# Nanobody substitutions against a KaiB domain-containing protein

The nanobody covers a patch of helix, strands and loops on its target, a bacterial KaiB domain-containing protein. This surface mixes hydrophobic and charged side chains with exposed backbone. All structures and binding effects here are computed, not measured, and may be mistaken.

Target sequence: MENVESYEPVQALASNDHWEFKLYVAGHTDRSIKAFENLKKVCEEYLREQYNIEVIDLLENPQIAKQDQIIALPTLVRKLPTPFKKIIGDLSNKEKILVGLEIHKVYTNQGGDQL

Starting binder sequence: QVQLQESGGGLVQAGGSLRLSCTTSGFTNNYAIMSWFRQAPGEEREFVGAIELLSGSTDYADSVKGRFTISRDNAKNTFYLQMNSLKTEDTAVYYCARSRTYGVNTPNYVWGQGTQVTVSS

Folding the sequences together gives this model.
């Protein structure tokens, strides 16, 4: 009898401050390694303790390319926050990555309109 | 399929040293993180340290910094945990683990079977 109650862990916060990325790579090509290193740098600088990156090497699991509709490598997919965002290439331009992932646009809400 | 096997555990006196090994089989790429965890009776499994295979960068729990060192043998797909200055509170089952997820989150680890380390006073 116990009411162990599978009540949810208290650490479940009310807000969703978590960023999830999948990085699709083709083994250890220069572009794939650069993409990984560049993504880690951005995440550690701007999203410290708020992100995860899953690396999917399509040489290990080629069938995933079709399942996830990946047609070029390397490709970054941001799964959270929604909606999904996809960036192809080695992620070498930090400003383009920040804009494309909207990392510095959380406060921009367009609804206020303002000037 | 990736499998992990730990070895090297045993009984050692406080202040002593022990080296654990973790041998991997199956396909392993350099984007993985190899980690060591430990679990004492009645406690939750606790992070000990990790090495990112691509960069060689290591990270350690505060309770073991300066005493434990993770290394790898590139030729054998083997990872080591060198434990020095052992204390009785280091007594636990030690597990090797592999993840392809970086950052914070509860990644899906592949776990070894564990090896017992007992530190006597």
């Amino acid at each position: 009898m116990e009411n162990v109650e599978s009540y949810e862990p208290v650490q479940a916060l009310a807000s969703n401050d978590h960023w999830e990325f999948k990085l699709y790579v083709a083994g250890h090509t220069d572009r794939s390694i650069k993409a990984f290193e560049n993504l880690k740098k951005v995440c550690e600088e701007y999203l410290r303790e708020q992100y995860n990156i899953e690396v999917i090497d399509l040489l290990e699991n080629p069938q995933i390319a079709k399942q996830d509709q990946i047609i070029a490598l390397p490709t970054l997919v941001r799964k959270l926050p929604t909606p999904f965002k996809k960036i192809i290439g080695d992620l070498s331009n930090k400003e383009k990555i920040l804009v494309g992932l909207e990392i510095h646009k959380v406060y921009t809400n367009q609804g206020g309109d303002q000037l | 399929q990736v499998q992990l096997q730990e070895s090297g555990g045993g009984l050692v006196q406080a202040g002593g040293s022990l080296r654990l090994s973790c041998t991997t089989s199956g396909f392993t790429n350099n984007y993985a993180i190899m980690s060591w965890f430990r679990q004492a009776p009645g406690e939750e499994r606790e992070f000990v340290g990790a090495i990112e295979l691509l960069s060689g960068s290591t990270d350690y729990a505060d309770s073991v910094k300066g005493r434990f060192t993770i290394s790898r043998d590139n030729a054998k797909n083997t990872f080591y945990l060198q434990m020095n200055s052992l204390k009785t509170e280091d007594t636990a089952v030690y597990y090797c683990a592999r993840s392809r997820t970086y950052g914070v989150n509860t990644p899906n680890y592949v776990w070894g079977q564990g090896t017992q380390v007992t530190v006597s006073s």

Residues are numbered sequentially along each chain, not by an antibody scheme. Every substitution is made in the binder, and each mutant is built on and compared with the template, the best design so far.

## 1. What happens on changing threonine 101 to valine?

Result: The substitution is predicted to be harmless, and the template stays. In CDR3, Thr101 rests against target Asn52. Valine, similar in size, keeps that contact and also reaches target Glu54, so the threonine hydroxyl appears dispensable.

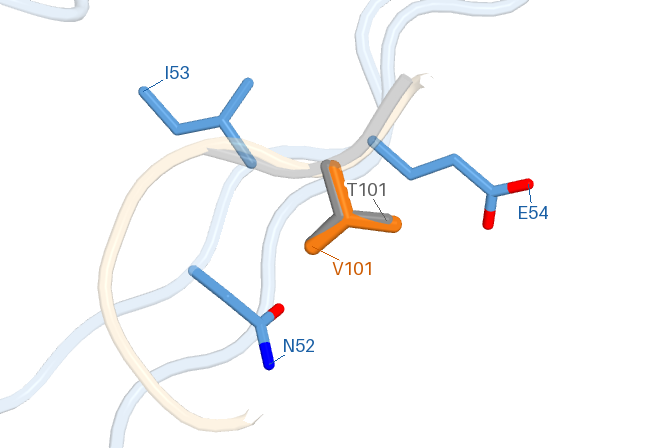
Threonine 101 to valine, with the old side chain gray, the new one orange, and target Asn52, Ile53 and Glu54 blue. Throughout, dashed lines are the polar contacts of just the one model drawn; some don't hold up in repeat predictions, and the text doesn't count them.

## 2. How does tyrosine 31 to histidine fare with asparagine 105 to arginine?

Result: This mutant comes out behind in the prediction. In CDR1, Tyr31 lies against target Val25, Gly27, His28, Phe36 and Val55 and hydrogen-bonds to the Gly27 backbone. Histidine retains only His28 and Val55 of these, adding a hydrogen bond to target Asp57.

In CDR3, Asn105 has no stable partner, whereas arginine hydrogen-bonds to target His18. The binder shifts, and its Asn29 loses a hydrogen bond to target Glu60. Reduced hydrophobic packing is a plausible cause, but neither substitution is tested alone.

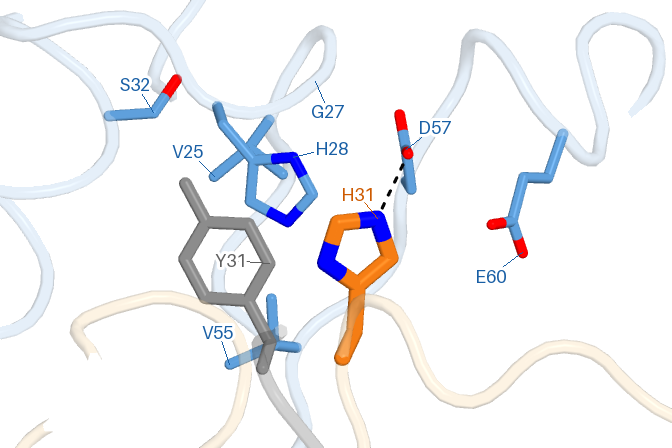
Tyrosine 31 to histidine, with target Val25, Gly27, His28, Val55 and Asp57.

## 3. What is the effect of glycine 103 to glutamate?

Result: Predicted binding is weaker. Gly103 in CDR3 only grazes target Tyr51 and Asn52. Glutamate settles against Asn52, and binder Asn105 gains a hydrogen bond to the backbone of target Glu49, but binder Val104 loses its backbone pairing with target Tyr51. A side chain here may pull the loop out of line with the target strand.

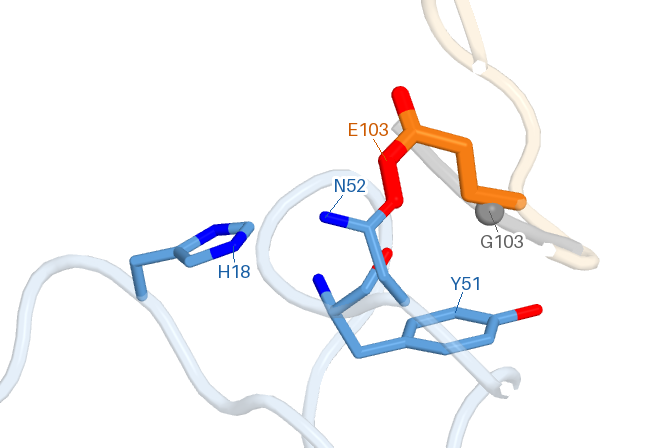
Glycine 103 to glutamate, with target His18, Tyr51 and Asn52.

## 4. What follows from changing leucine 54 to glutamine?

Result: The substitution is computed to be highly unfavorable. Leu54 in CDR2 leans on Phe36 of the target helix. With glutamine, the binder cannot be placed reliably, so there are no new contacts to interpret. A polar amide is probably a poor replacement for a hydrocarbon side chain against that aromatic ring.

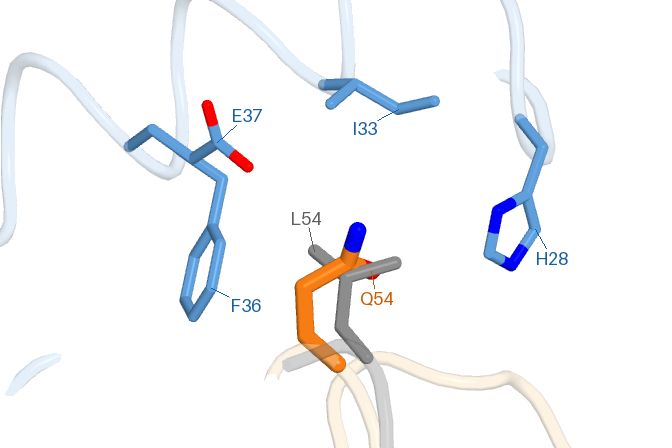
Leucine 54 to glutamine, with target His28, Ile33, Phe36 and Glu37.

## 5. How does the interface respond to tyrosine 102 to arginine?

Result: The modelled interface deteriorates. Tyr102 in CDR3 contacts target Phe36, Lys40 and Val55, while its backbone pairs with that of target Ile53. Arginine preserves the pairing and the Phe36 contact, but loses Val55 and brings a positive charge near Lys40. Repulsion and poorer packing may both contribute.

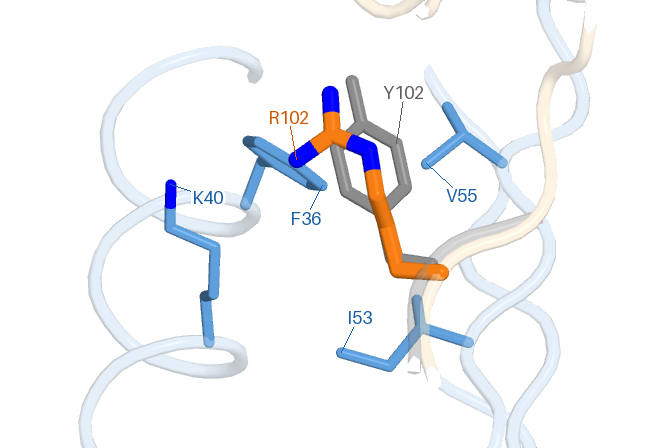
Tyrosine 102 to arginine, with target Phe36, Lys40, Ile53 and Val55.

## 6. What about tyrosine 102 to valine?

Result: This substitution is predicted to be harmful. Valine maintains the backbone hydrogen bond to target Ile53 and still touches target Phe36 and Lys40, but no longer meets Val55. Since no charge is introduced, the outcome suggests that reach or ring shape matters as well as hydrophobicity.

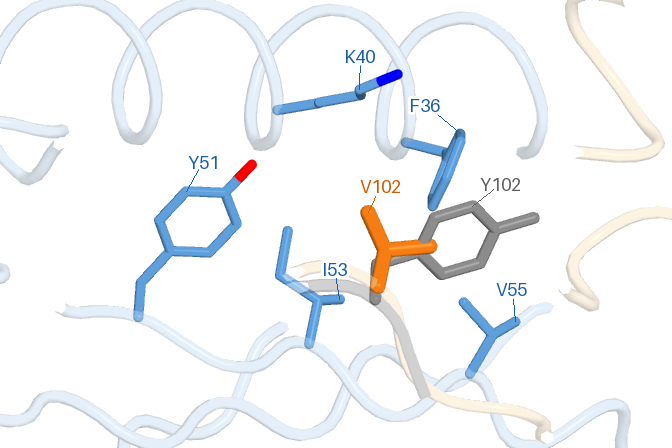
Tyrosine 102 to valine, with target Phe36, Lys40, Tyr51, Ile53 and Val55.

## 7. What does asparagine 105 to glutamate do?

Result: Predicted binding is about the same, and the template keeps asparagine. Where Asn105 makes no lasting contact, glutamate lies against target Asn52 and forms a hydrogen bond to it through the binder backbone. Extra contacts do not necessarily bring an advantage.

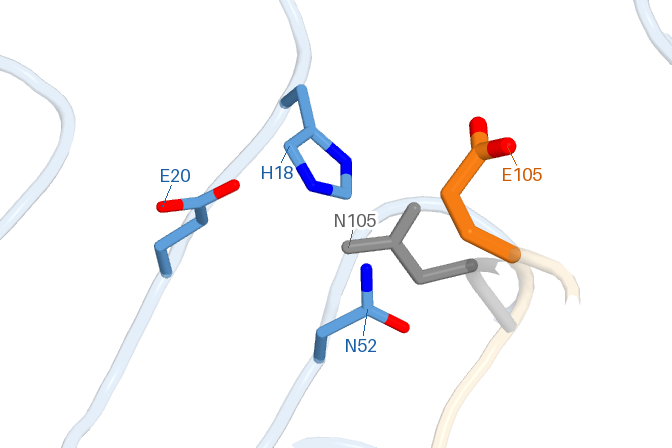
Asparagine 105 to glutamate, with target His18, Glu20 and Asn52.

## 8. How does asparagine 30 to aspartate compare?

Result: The mutant comes out level in the prediction and is not carried forward. Asn30 in CDR1 touches target His28 and makes a backbone hydrogen bond to it. The similarly shaped aspartate keeps the contact without the bond, and binder Tyr31 loses touch with His28. Neither lost interaction seems essential.

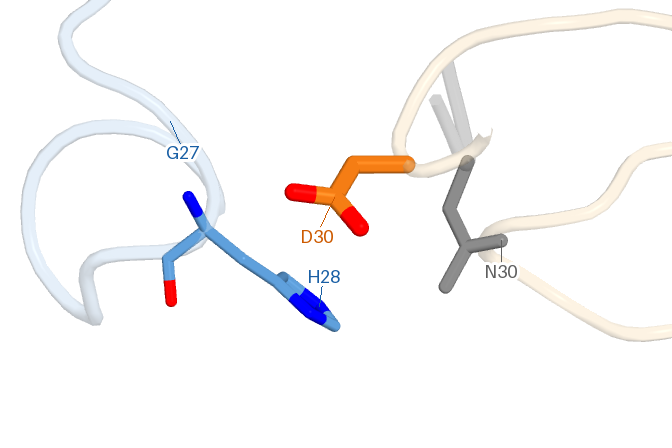
Asparagine 30 to aspartate, with target Gly27 and His28.

## 9. What happens on changing tyrosine 31 to phenylalanine?

Result: Predicted binding is stronger, and this mutant becomes the template. Removing the hydroxyl removes the hydrogen bond to target Gly27. The ring leaves that residue, stays against target Val25, His28, Phe36 and Val55, and now also meets Ser32 and Ile33 on the target helix.

Binder Asn29 and Asn30 lose their hydrogen bonds to target Glu60 and His28, respectively. A nonpolar ring seems to fit this largely hydrophobic patch well enough to outweigh those losses, consistent with the setback for the mutant carrying the more polar histidine.

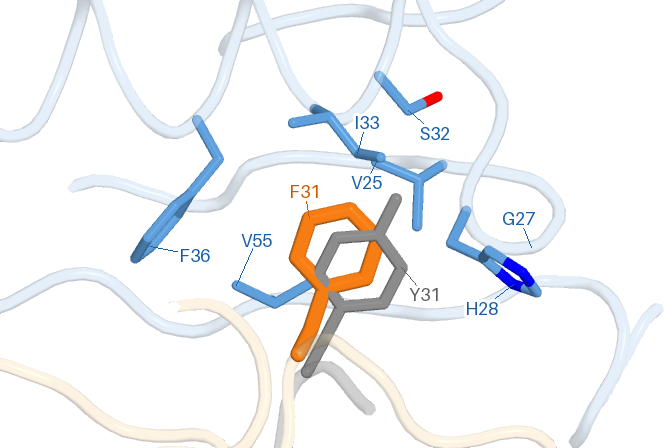
Tyrosine 31 to phenylalanine, with target Val25, His28, Ser32, Ile33, Phe36 and Val55.

## 10. What is the effect of tyrosine 102 to lysine?

Result: The modelled interface deteriorates sharply. Lysine keeps the backbone pairing with target Ile53 but trades the ring's contacts with target Phe36 and Val55 for one with Lys40, another positive residue. Binder Arg98 also loses its salt bridge to target Glu60.

Gains elsewhere, including a salt bridge from binder Arg100 to target Glu54, do not compensate. Every replacement for Tyr102 loses target Val55, and losing Phe36 too may explain the larger penalty here.

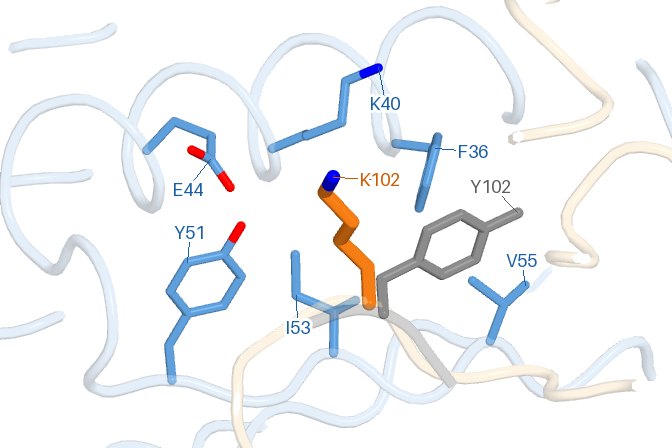
Tyrosine 102 to lysine, with target Phe36, Lys40, Ile53 and Val55.

## 11. How does arginine 100 to lysine fare with valine 104 to serine?

Result: The pair is computed to be unfavorable. In CDR3, lysine preserves arginine's salt bridge to target Glu60 and backbone pairing with target Val55, though it no longer packs against Val55. Serine gives up valine's contact with target Glu49 and backbone pairing with target Tyr51, making a backbone hydrogen bond to target Asn52 instead. Binder Phe27 also leaves target Glu60. This mutant alone cannot show which substitution is responsible.

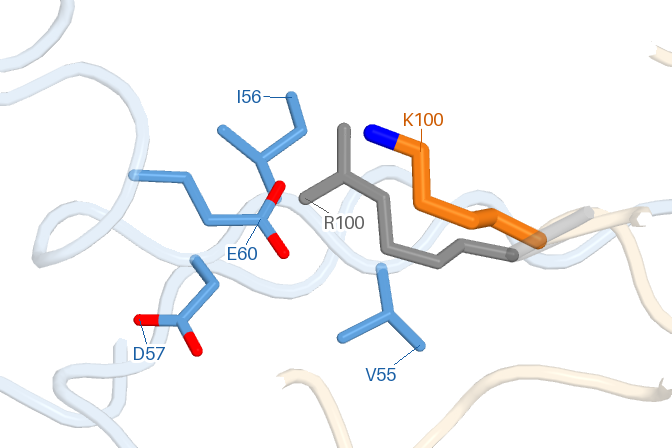
Arginine 100 to lysine, with target Val55, Ile56, Asp57 and Glu60.

## 12. What comes of combining asparagine 30 to leucine with threonine 58 to isoleucine?

Result: The mutant comes out ahead in the prediction, and both substitutions enter the template. Leucine stays against target His28 and regains a backbone hydrogen bond to it. Binder Asn29 now touches His28 too, while binder Phe27 loses contact with target Glu60.

Position 58 in CDR2 has no consistent target contact before or after. Leucine may suit the face of the histidine ring, but the gain cannot be assigned to either substitution.

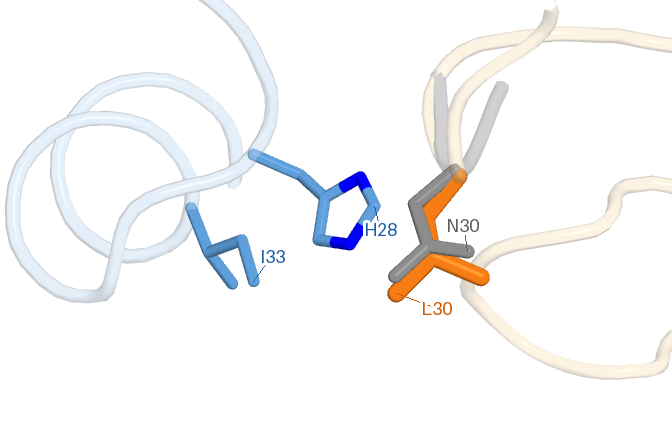
Asparagine 30 to leucine, with target His28 and Ile33.

## 13. What does tyrosine 109 to aspartate do?

Result: The substitution is predicted to be helpful and is carried forward. Neither side chain at this CDR3 position engages the target steadily. Elsewhere, binder Asn29 moves from target His28 to Gly27 and Asp57, binder Arg100 gains packing against target Glu54, and binder Phe27 leaves target Gly27 and Leu59. An indirect effect on the loops is possible, but the contacts do not explain the gain.

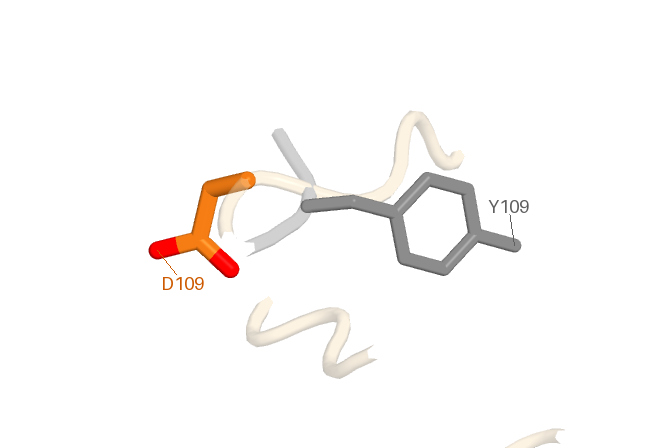
Tyrosine 109 to aspartate, with no target residue near enough to be drawn.

## 14. How does arginine 100 to lysine fare alone?

Result: Predicted binding is essentially unchanged, so arginine stays. In this template, Arg100 lies against target Glu54 and forms a salt bridge with it. Lysine loses both interactions but retains the backbone pairing with target Val55, which may matter more. This points to valine 104 to serine as the likelier liability in mutant 11, although the templates differ.

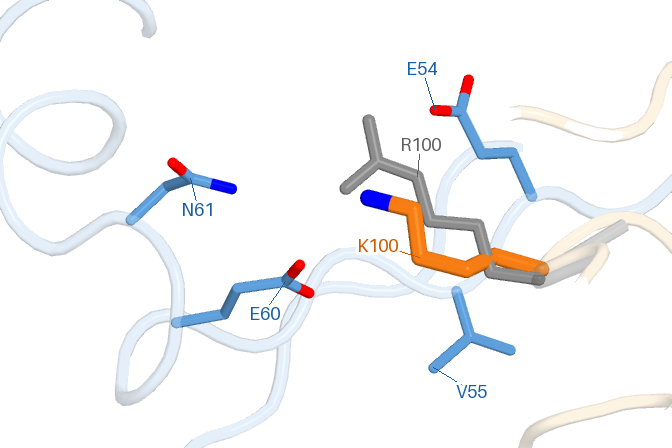
Arginine 100 to lysine, with target Glu54, Val55, Glu60 and Asn61.

## 15. What follows from changing asparagine 29 to histidine?

Result: The substitution is computed to be neutral, leaving the template as it is. Both side chains at this CDR1 position touch target Gly27 and Asp57, but histidine hydrogen-bonds to target Glu60 in place of Asp57. Swapping one acidic partner for another appears to be an even trade.

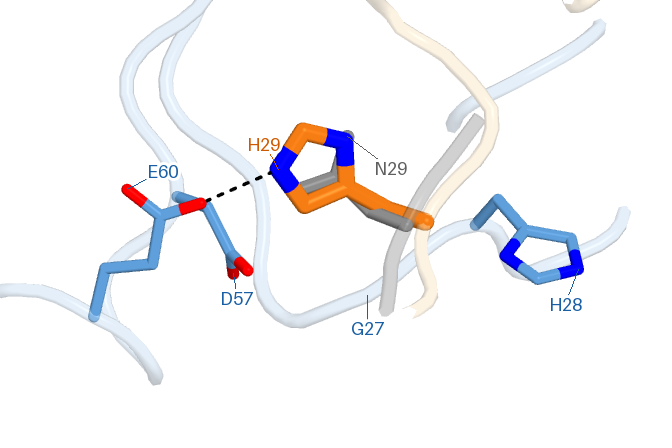
Asparagine 29 to histidine, with target Gly27, His28, Asp57 and Glu60.

## 16. What happens when leucine 30 to isoleucine accompanies glycine 103 to proline?

Result: This mutant falls far behind in the prediction. Isoleucine keeps the contact with target His28 and adds Ile33, while proline presses on target Tyr51, which glycine only brushes. Binder Thr101 gains contact with target Glu54, but binder Tyr102 loses target Val55, and binder Asn29 loses its contact with target Gly27 and its hydrogen bond to Asp57.

Proline restricts the backbone and may distort CDR3, which would fit the earlier penalty for glutamate here. A contribution from isoleucine cannot be excluded.

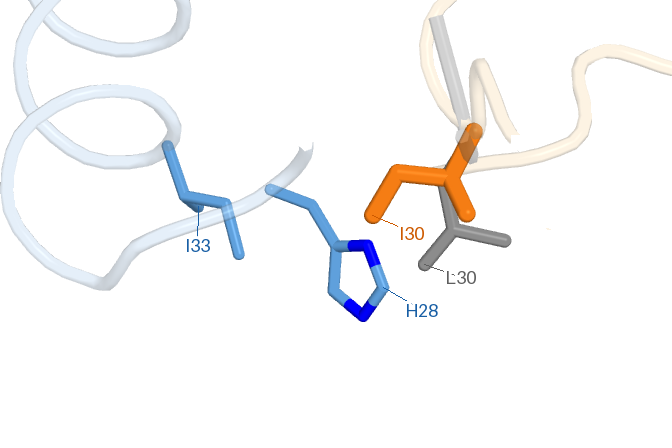
Leucine 30 to isoleucine, with target His28 and Ile33.

## 17. How does threonine 101 to tyrosine compare?

Result: The modelled interface neither improves nor deteriorates appreciably, and threonine remains. Tyrosine exchanges the contact with target Asn52 for packing and a hydrogen bond with target Glu54, while binder Val104 gains a backbone hydrogen bond to Asn52. As valine is also tolerated, position 101 seems permissive about size and polarity.

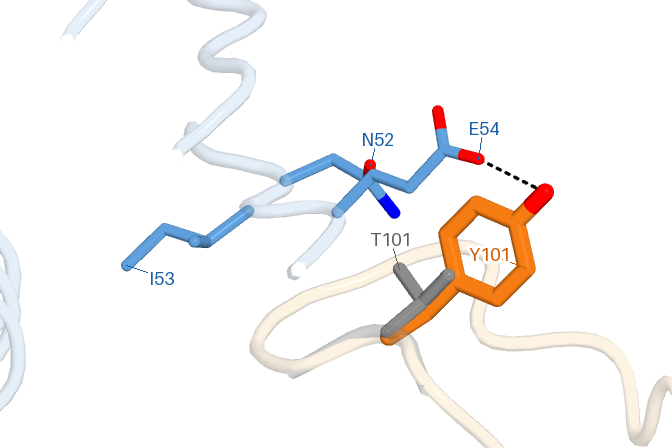
Threonine 101 to tyrosine, with target Asn52, Ile53 and Glu54.

## The best design and what the target wants

Mutant 13 is the best overall and comes out far ahead of the starting binder in the prediction, with a confidently modelled interface. It carries asparagine 30 to leucine, tyrosine 31 to phenylalanine, threonine 58 to isoleucine and tyrosine 109 to aspartate.

Final binder sequence: QVQLQESGGGLVQAGGSLRLSCTTSGFTNLFAIMSWFRQAPGEEREFVGAIELLSGSIDYADSVKGRFTISRDNAKNTFYLQMNSLKTEDTAVYYCARSRTYGVNTPNDVWGQGTQVTVSS

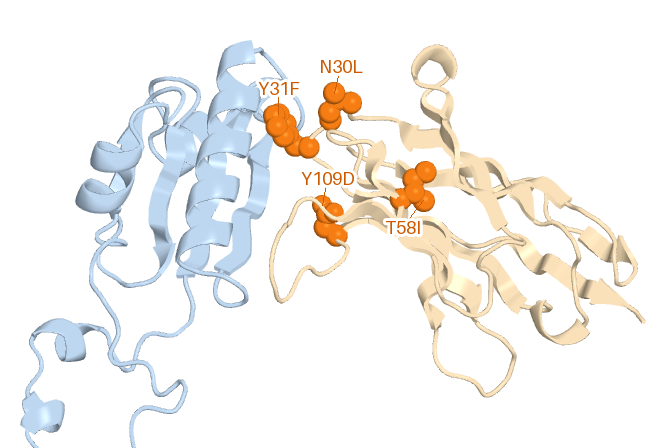
The whole final complex, with the target pale blue, the binder pale orange and side chains that differ from the start as orange spheres.

The predictions favor hydrophobic and aromatic side chains around target Phe36 and Val55: phenylalanine at binder position 31, leucine at 54 and tyrosine at 102. They also favor a CDR3 that runs along the target strand, with the backbones of binder residues 100, 102 and 104 pairing with target Val55, Ile53 and Tyr51. Glycine at 103, and probably valine at 104, appear to support that arrangement.

Around this core, binder Glu52 and Arg98 form salt bridges with target Lys40 and Glu60, though neither is tested by substitution. Binder Leu30 and Ile58 are favored as a pair, and Asp109 for reasons that remain unclear. Binder positions 29, 100, 101 and 105 tolerate the single substitutions tried.

The predictions argue against a polar replacement at binder position 54, a short or positively charged side chain at 102, and giving up the flexible glycine at 103.